# Reshaping an antibody Fv against a bacterial carrier domain

The starting design is an antibody Fv that sits across helices and an adjoining loop of its target, a bacterial carrier domain-containing protein.

Target: MSNSADRLRQAADSEDEIEHVILGHIKADFVADAACELHPETSLEGVVDSTAIMELVVWIEGVFGFTVELDDITPDNFGSVRQLARWIARNTNRKGC

Starting design: VH: QVQLQQSDAELVKPGASVKISCKASGYTLTSSGNHWVKQKPEQGLEWIGYIRISNGETKYNEKFKGKATLTADKSSSTAYMQLNSLTSEDSAVYFCKMLASIYWGQGTTLTVSS VL: DIVMTQSQKFMSTSLGNRVSVTCKASQNVEYLVAWFQQKPGQSPKTLIYSASFLLSGVPDRFTGSGSGTDFTLTINNVQSEDLAEYFCQQSESQPHTFGGGTKLEIK

The two are predicted to dock like this:
């Protein structure tokens, strides 16, 4: 049985995995130039436009299996890959349910 | 829900050209890469390249430069692949895919026969 | 080009068994490997993204593991609908390349 410290560590590992998946996706499908450096803390405001954000939402729903509501599309959730990964991790509950 | 609809199967003669389409429905997908993959009967899969519909940017596997030409119509969210100077080696099923490979088209069978 | 090798072209198993499909990259691809299932006459279906992330709607008896050069797709409690061909693909570097495939037969 996991204690609180183990659960917190598992949550952080999940965020890191999700962060990595999102970075890979954005680099592969939204950023044309391999020389473009995208880091988890980089603001997405200058990297993806509003059309790309909606396409990212479609991708999130398909990959992570939860519905994204319009109210979820905020700077706090979508401001960077790190913020997005953290928000996704909370919504998937790490248990896949 | 996103679906990728490809054009119908083609039967063509050697030396001809063909243009295969891939249209997204359910959402307008223009900023994601539209990727193309070749699968020959009883063989593996080969990545051909991609096109970004929004700006026309392309990347090609070197094996397919000169064989395949990717174009797009932004207003209809449709990507196209033209295959030139067809030979029997081009007989295959061709797939489009988008959004990090979660969405695949149904495939377009190309048969090049004399 | 990065070569993705699936050393087993064919595998045969029984219902309820556990089977592992392996994929080896010719150079480091980190975790950027996807796994696909393809049934005869159908387009590929993505099962696993980024080596170990299971896509929504895929049964949890499928798992992925590995990083770097060695990757494994494991199917626990094999079901009759798992009769298919399984491919790995790396997306770390262009051209993106696929493994040769592993056909799973169920007795």
């Amino acid at each position: 049985m996991s204690n609180s410290a183990d659960r917190l560590r598992q949550a952080a590992d999940s965020e890191d995995e999700i962060e990595h998946v999102i970075l890979g996706h954005i680099k592969a499908d939204f950023v044309a130039d391999a020389a473009c450096e995208l880091h988890p803390e980089t603001s997405l405001e200058g990297v993806v436009d509003s059309t790309a954000i909606m396409e990212l939402v479609v991708w999130i729903e398909g990959v992570f299996g939860f519905t994204v509501e319009l109210d979820d599309i905020t700077p706090d959730n979508f401001g960077s890959v790190r913020q997005l990964a953290r928000w996704i991790a909370r919504n998937t509950n790490r248990k896949g349910c | 829900q996103v679906q990728l609809q490809q054009s119908d199967a083609e039967l063509v003669k050697p030396g001809a050209s063909v243009k295969i389409s891939c249209k997204a429905s359910g959402y307008t997908l223009t900023s994601s890469g539209n990727h193309w993959v070749k699968q020959k009967p009883e063989q593996g899969l080969e990545w051909i390249g991609y096109i970004r519909i929004s700006n026309g940017e392309t990347k090609y596997n070197e094996k397919f430069k000169g064989k395949a030409t990717l174009t797009a119509d932004k207003s209809s969210s449709t990507a196209y692949m033209q295959l030139n100077s067809l030979t029997s080696e081009d007989s295959a099923v061709y797939f489009c895919k988008m959004l990090a490979s979660i969405y695949w088209g149904q495939g377009t069978t190309l048969t090049v026969s004399s | 080009d990065i070569v993705m090798t699936q050393s087993q072209k064919f595998m045969s198993t029984s219902l309820g068994n556990r089977v592992s499909v392996t994929c080896k990259a010719s150079q480091n691809v980190e975790y950027l490997v996807a796994w696909f299932q393809q049934k005869p006459g159908q387009s590929p279906k993505t099962l696993i993204y980024s080596a170990s992330f299971l896509l929504s709607g895929v049964p949890d008896r499928f798992t992925g593991s590995g990083s770097g050069t060695d990757f494994t797709l494991t199917i626990n409690n094999v079901q009759s609908e798992d009769l298919a061909e399984y491919f790995c693909q790396q997306s770390e570097s262009q051209p993106h390349t696929f493994g040769g495939g592993t056909k799973l037969e169920i007795k």

Binder residues carry H: (heavy) or L: (light) and are numbered sequentially along each chain; target residues have no prefix. All structures and outcomes here are computed predictions, not laboratory measurements.

CDR-H1 lies along the acidic D29 and E55, CDR-H3 rests against H25 and the nonpolar V58, W59 and V63, and the light chain reaches H20, V21, V63 and F64. This design is the first running best, and only improvements are carried forward.

## 1. L:L32Y

L:L32, in CDR-L1, has no consistent contact with the target. Is the binder improved by tyrosine here?

It appears not; predicted binding hardly changes. The ring meets G24 and K27, and the L:E92 backbone hydrogen-bonds to K27, without evident benefit.

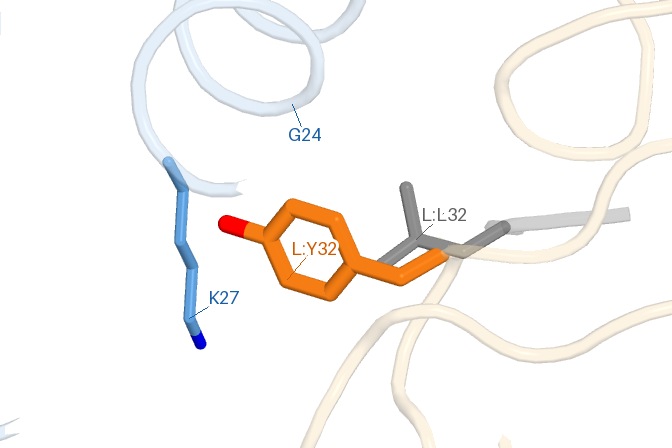
L:L32Y, with the old side chain gray, the new one orange, and target residues G24 and K27 blue. The close-ups each come from a single predicted structure, whose polar contacts are dashed; the text goes by what most predictions agree on, which may be fewer bonds.

## 2. H:R52V

H:R52, in CDR-H2, hydrogen-bonds to the D29 backbone and lies against F30. Does valine push affinity up or down?

Down, in the prediction. The mutant has no reliable pose, but valine is probably too short to reach, and its side chain cannot hydrogen-bond.

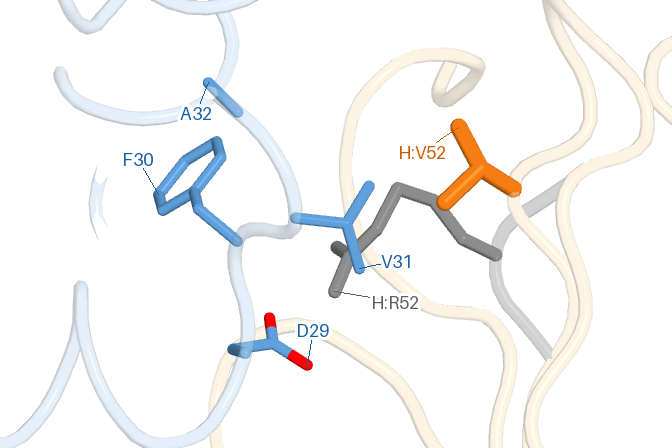
H:R52V beside target residues D29, F30, V31 and A32.

## 3. H:H35V

H:H35, in CDR-H1, hydrogen-bonds to D29. Does valine leave binding unchanged?

No, predicted binding goes down, and the pose becomes uncertain. The likely cost is depriving the D29 carboxylate of a polar partner.

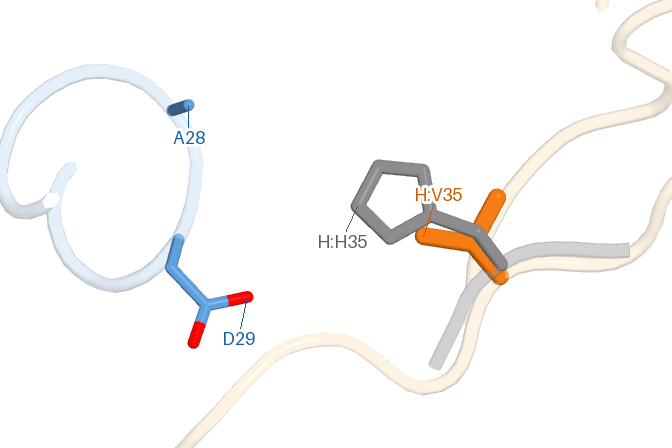
H:H35V beside target residues A28 and D29.

## 4. H:L29K

H:L29, in CDR-H1, rests against E55. Does lysine make the binder stickier?

No, it is predicted to be far less sticky, with no settled pose. Although lysine could pair with E55, leucine's nonpolar bulk may matter more, perhaps by shaping the loop.

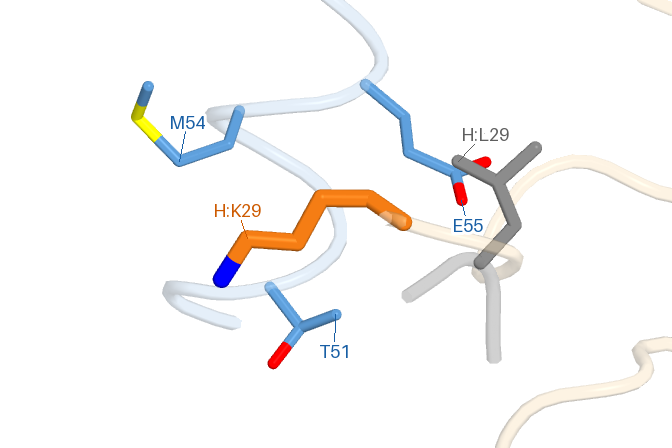
H:L29K near target residues T51, M54 and E55.

## 5. H:S31D/H:Y50E/H:I102N/L:S56R

H:S31 touches F30, A52 and E55, while H:Y50 grazes A32. H:I102 covers W59 and V63, and L:S56 meets V63 and F64. Is the binder improved by replacing all four?

It appears not; predicted binding worsens sharply and no clear pose emerges. Added acids near an acidic surface, or lost nonpolar packing, could be responsible, but no substitution is tested alone.

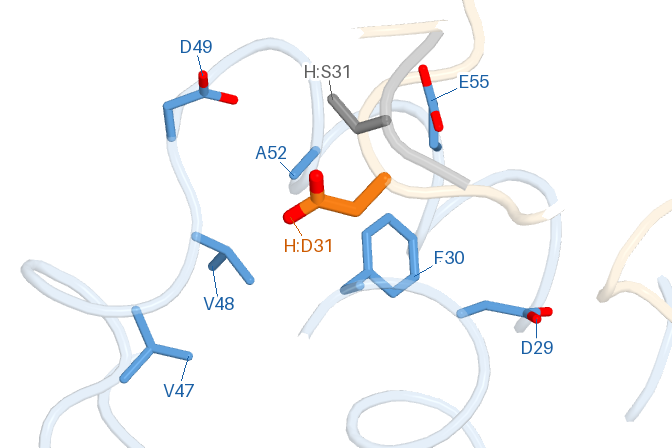
H:S31D, laid onto the earlier design's pose, near target residues D29, F30, D49, A52 and E55.

## 6. H:L99G

H:L99, in CDR-H3, nestles against H25, V58 and W59. Which way does glycine move affinity?

Far down, by the prediction, leaving the binder's placement in doubt. Removing the side chain probably empties a hydrophobic contact and loosens the loop.

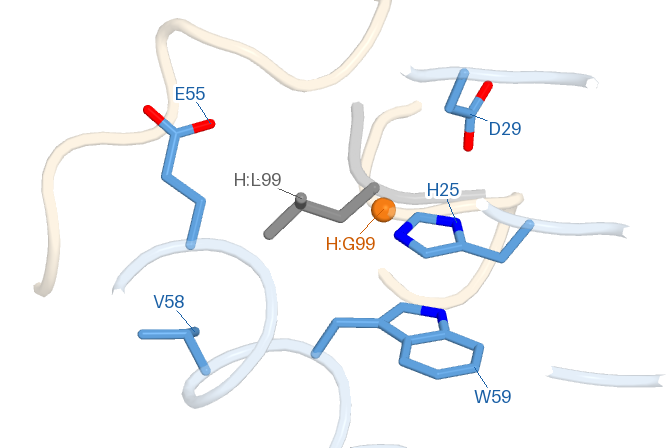
H:L99G among target residues H25, V58 and W59.

## 7. L:L55F

L:L55, in CDR-L2, only brushes V63. Does phenylalanine leave binding unchanged?

No, modelled binding falls. The ring may be too bulky, though without a dependable pose the contacts offer little explanation.

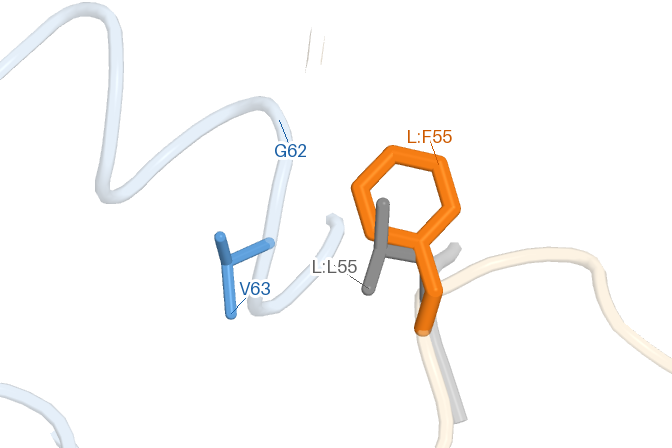
L:L55F beside target residues G62 and V63.

## 8. H:S31R/H:L99V/H:Y103N/L:Y49R

H:S31 meets F30, A52 and E55, and H:L99 meets H25, V58 and W59. H:Y103 skims V58 and G62, while the framework residue L:Y49 leans on V21. Do these substitutions make the binder stickier?

No, much less sticky in the prediction, with no convincing pose. Shortening H:L99 may contribute, but its effect cannot be separated from the others.

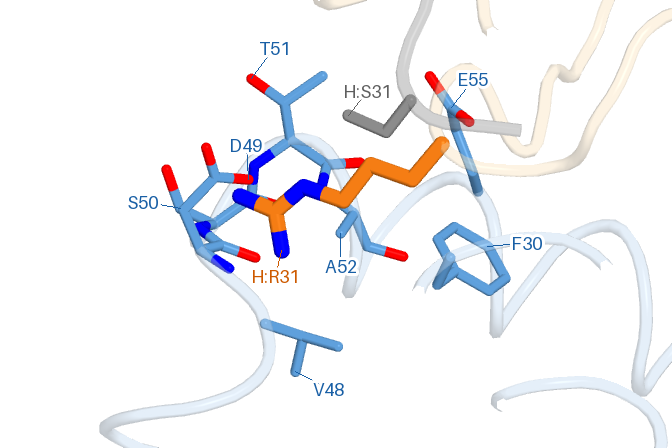
H:S31R, laid onto the earlier design's pose, near target residues F30, D49, A52 and E55.

## 9. H:Y27W/H:I102V/L:Y49D/L:S56T

H:Y27 contacts V58, H:I102 contacts W59 and V63, and L:Y49 contacts V21. L:S56 touches F64 and bonds backbone to backbone with V63. Is the binder improved by this set?

It appears not; predicted binding stays about level. H:W27 spans M54 and V58, while H:V102 nearly loses contact. L:D49 meets V63, and L:T56 moves the backbone bond to G62. Gains and losses may cancel.

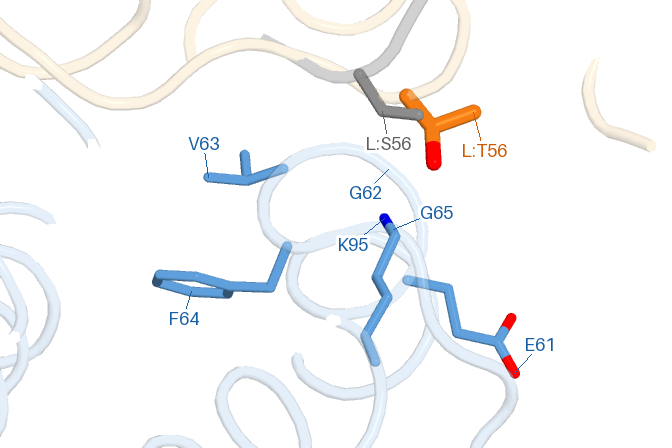
L:S56T beside target residues G62, V63 and F64.

## 10. H:A100S

H:A100, in CDR-H3, sits against H25, and its backbone hydrogen-bonds to D29. Would you expect serine to push affinity up or down?

Up, the prediction says, and this mutant becomes the running best. Serine keeps the packing on H25 and adds a hydrogen bond to it, while L:Y49 gains contact with W59. A small hydroxyl probably suits the polar histidine ring without crowding it.

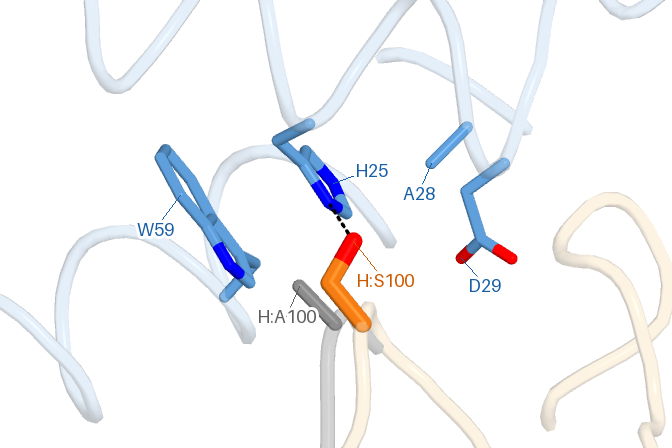
H:A100S among target residues H25, A28, D29 and W59.

## 11. H:L99D

H:L99 now presses on V58 and W59, with its backbone bonded to D29. Does aspartate leave binding unchanged?

No, computed binding drops steeply and the pose is unresolved. Like glycine, aspartate presumably forfeits hydrophobic packing, and it also brings negative charge near D29 and E55.

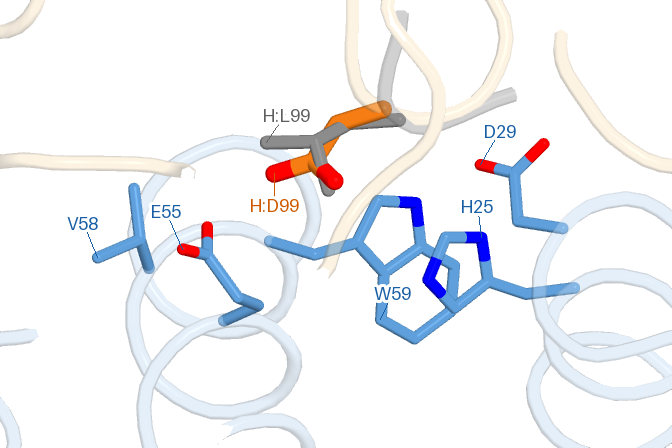
H:L99D among target residues D29, E55, V58 and W59.

## 12. H:T28Q

H:T28, in CDR-H1, makes only glancing contact with E55. Does glutamine make the binder stickier?

No, about equally sticky as modelled. Glutamine also just grazes E55, suggesting that this side chain contributes little.

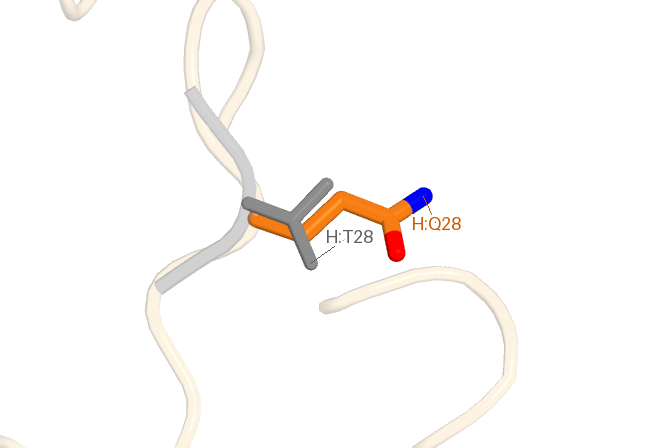
H:T28Q, with no target residue close enough to be drawn.

## 13. H:L29R

H:L29 still rests against E55. Is the binder improved by arginine?

It appears not; predicted binding worsens greatly, with no trustworthy pose. Together with lysine, this suggests that long, charged side chains cannot replace leucine's packing, even beside an acid.

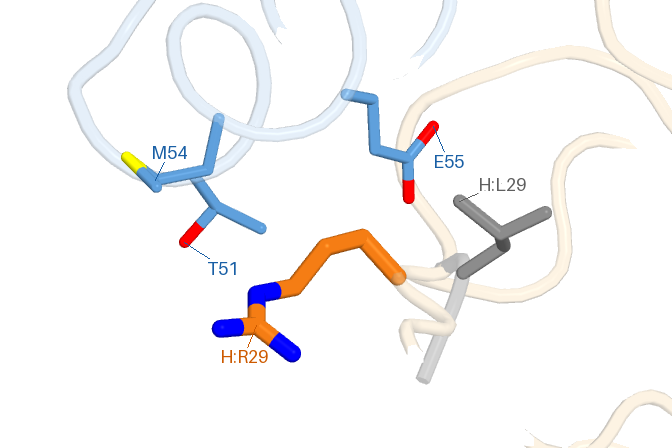
H:L29R near target residues T51, M54 and E55.

## 14. H:Y27H

In the running best, H:Y27 of CDR-H1 lies over M54 and V58. Does histidine push affinity up or down?

Neither direction, it seems from the prediction. The smaller ring keeps V58 but lets go of M54, so that contact looks dispensable.

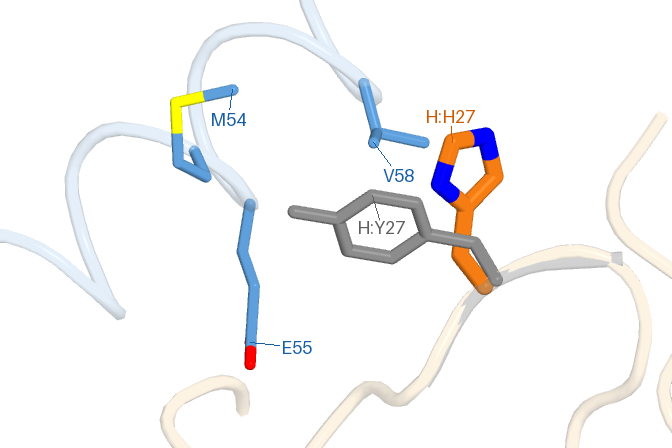
H:Y27H beside target residues M54, E55 and V58.

## 15. H:Y27I/H:S32P/H:G33T/L:S56D

H:Y27 covers M54 and V58, H:S32 hydrogen-bonds to E55 through backbone and side chain, and the H:G33 backbone bonds to D29. L:S56 meets V63 and F64. Does changing them together leave binding unchanged?

No, predicted binding goes far down, and the binder cannot be placed reliably. Proline is a plausible culprit, lacking both the backbone NH and the hydroxyl that could bond to E55, but any of the four may contribute.

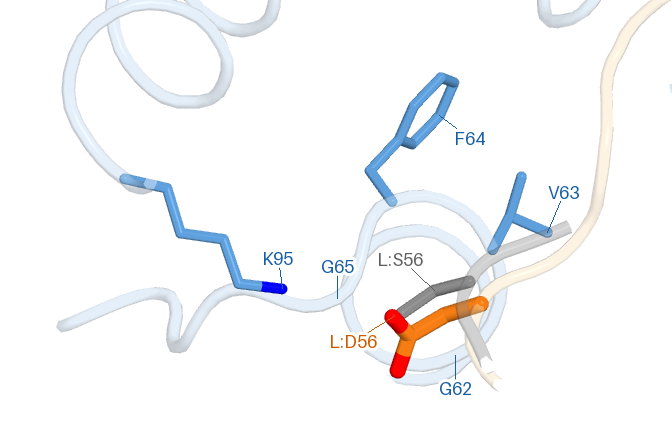
L:S56D beside target residues G62, V63, F64 and G65.

## 16. H:I102L

H:I102, in CDR-H3, lies against W59 and V63. Does leucine make the binder stickier?

Yes, it is predicted to be stickier, and H:I102L joins H:A100S in the running best. Leucine keeps those contacts and reaches G62, while L:Y49 gains a hydrogen bond to W59. Since the two residues are isomers, the benefit probably comes from shape.

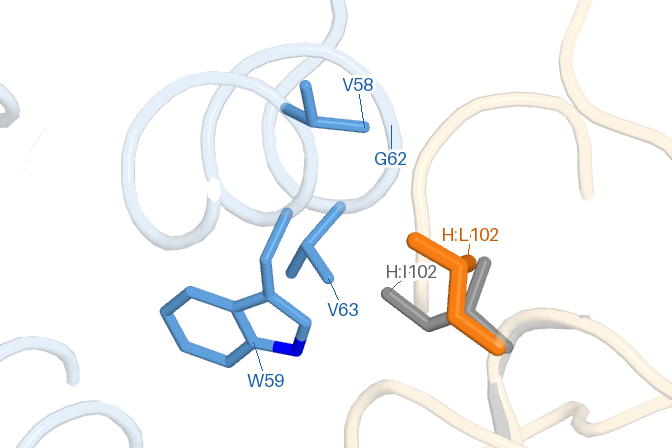
H:I102L among target residues V58, W59, G62 and V63.

## 17. H:G33F

H:G33, in CDR-H1, now scarcely reaches D29. Is the binder improved by phenylalanine?

It appears not; predicted binding is much the same. H:F33 lies along D29, F30, V31 and A32 and bonds backbone to backbone with D29. Meanwhile, the H:R52 hydrogen bond shifts from the backbone of D29 to that of F30. These contacts do not explain why nothing is gained.

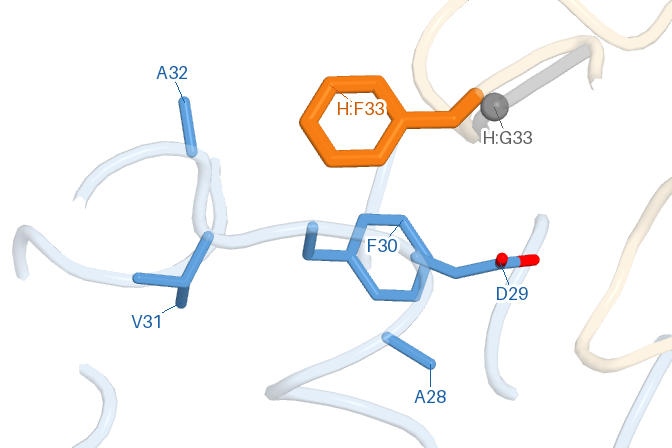
H:G33F along target residues D29, F30, V31 and A32.

## 18. H:S32T/H:G33F/L:Y31G/L:L32Y

H:S32 touches F30 and hydrogen-bonds to E55, while H:G33 brushes D29. In CDR-L1, L:Y31 leans on H20 and L:L32 has no lasting contact. Does this combination push affinity up or down?

Up, as predicted, and all four substitutions enter the running best. H:T32 keeps its backbone bond to E55, but its hydroxyl now bonds to the D29 backbone. H:F33 covers A28 through V31, and H:R52 again switches to the F30 backbone.

L:G31 largely releases H20, while L:Y32 settles against H20 and G24. L:S50 and the L:E30 backbone gain hydrogen bonds to H20. Neither H:G33F nor L:L32Y helps alone in earlier designs, so the gain may come from the other substitutions or from their interplay.

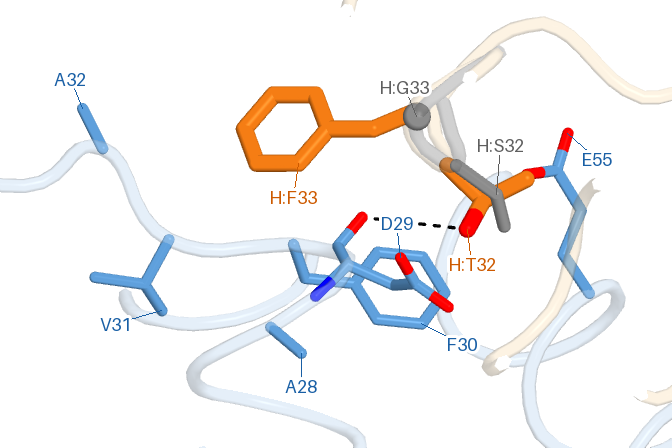
H:S32T/H:G33F beside target residues A28, D29, F30, V31 and E55.

## The final design

The overall best carries H:S32T/H:G33F/H:A100S/H:I102L/L:Y31G/L:L32Y. It is predicted to bind far better than the start, with a confidently modelled interface.

Final design: VH: QVQLQQSDAELVKPGASVKISCKASGYTLTSTFNHWVKQKPEQGLEWIGYIRISNGETKYNEKFKGKATLTADKSSSTAYMQLNSLTSEDSAVYFCKMLSSLYWGQGTTLTVSS VL: DIVMTQSQKFMSTSLGNRVSVTCKASQNVEGYVAWFQQKPGQSPKTLIYSASFLLSGVPDRFTGSGSGTDFTLTINNVQSEDLAEYFCQQSESQPHTFGGGTKLEIK

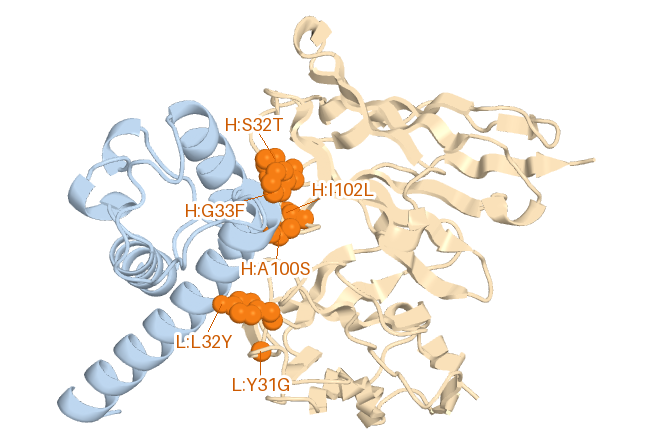
The final complex, with the target pale blue, the binder pale orange and the substituted side chains as orange spheres.

## What this target wants from a binder

The predictions favor well-fitted nonpolar side chains over V58, W59 and V63, particularly leucine at H:99 and H:102. Beside that patch they favor polar partners: a small hydroxyl at H:100 for H25, histidine at H:35 for D29, and arginine at H:52 for the backbone around F30.

They also favor a CDR-H1 that offers its backbone to E55 and keeps leucine at H:29. H:T32 and H:F33 near D29, with L:G31 and L:Y32 near H20, are supported only as a group. H:27 tolerates another ring, and H:28 another polar side chain.

The predictions argue against positive charge at H:29, glycine or aspartate at H:99, valine at H:35 or H:52, and phenylalanine at L:55. On this surface, neither an opposite charge nor added contact guarantees better predicted binding.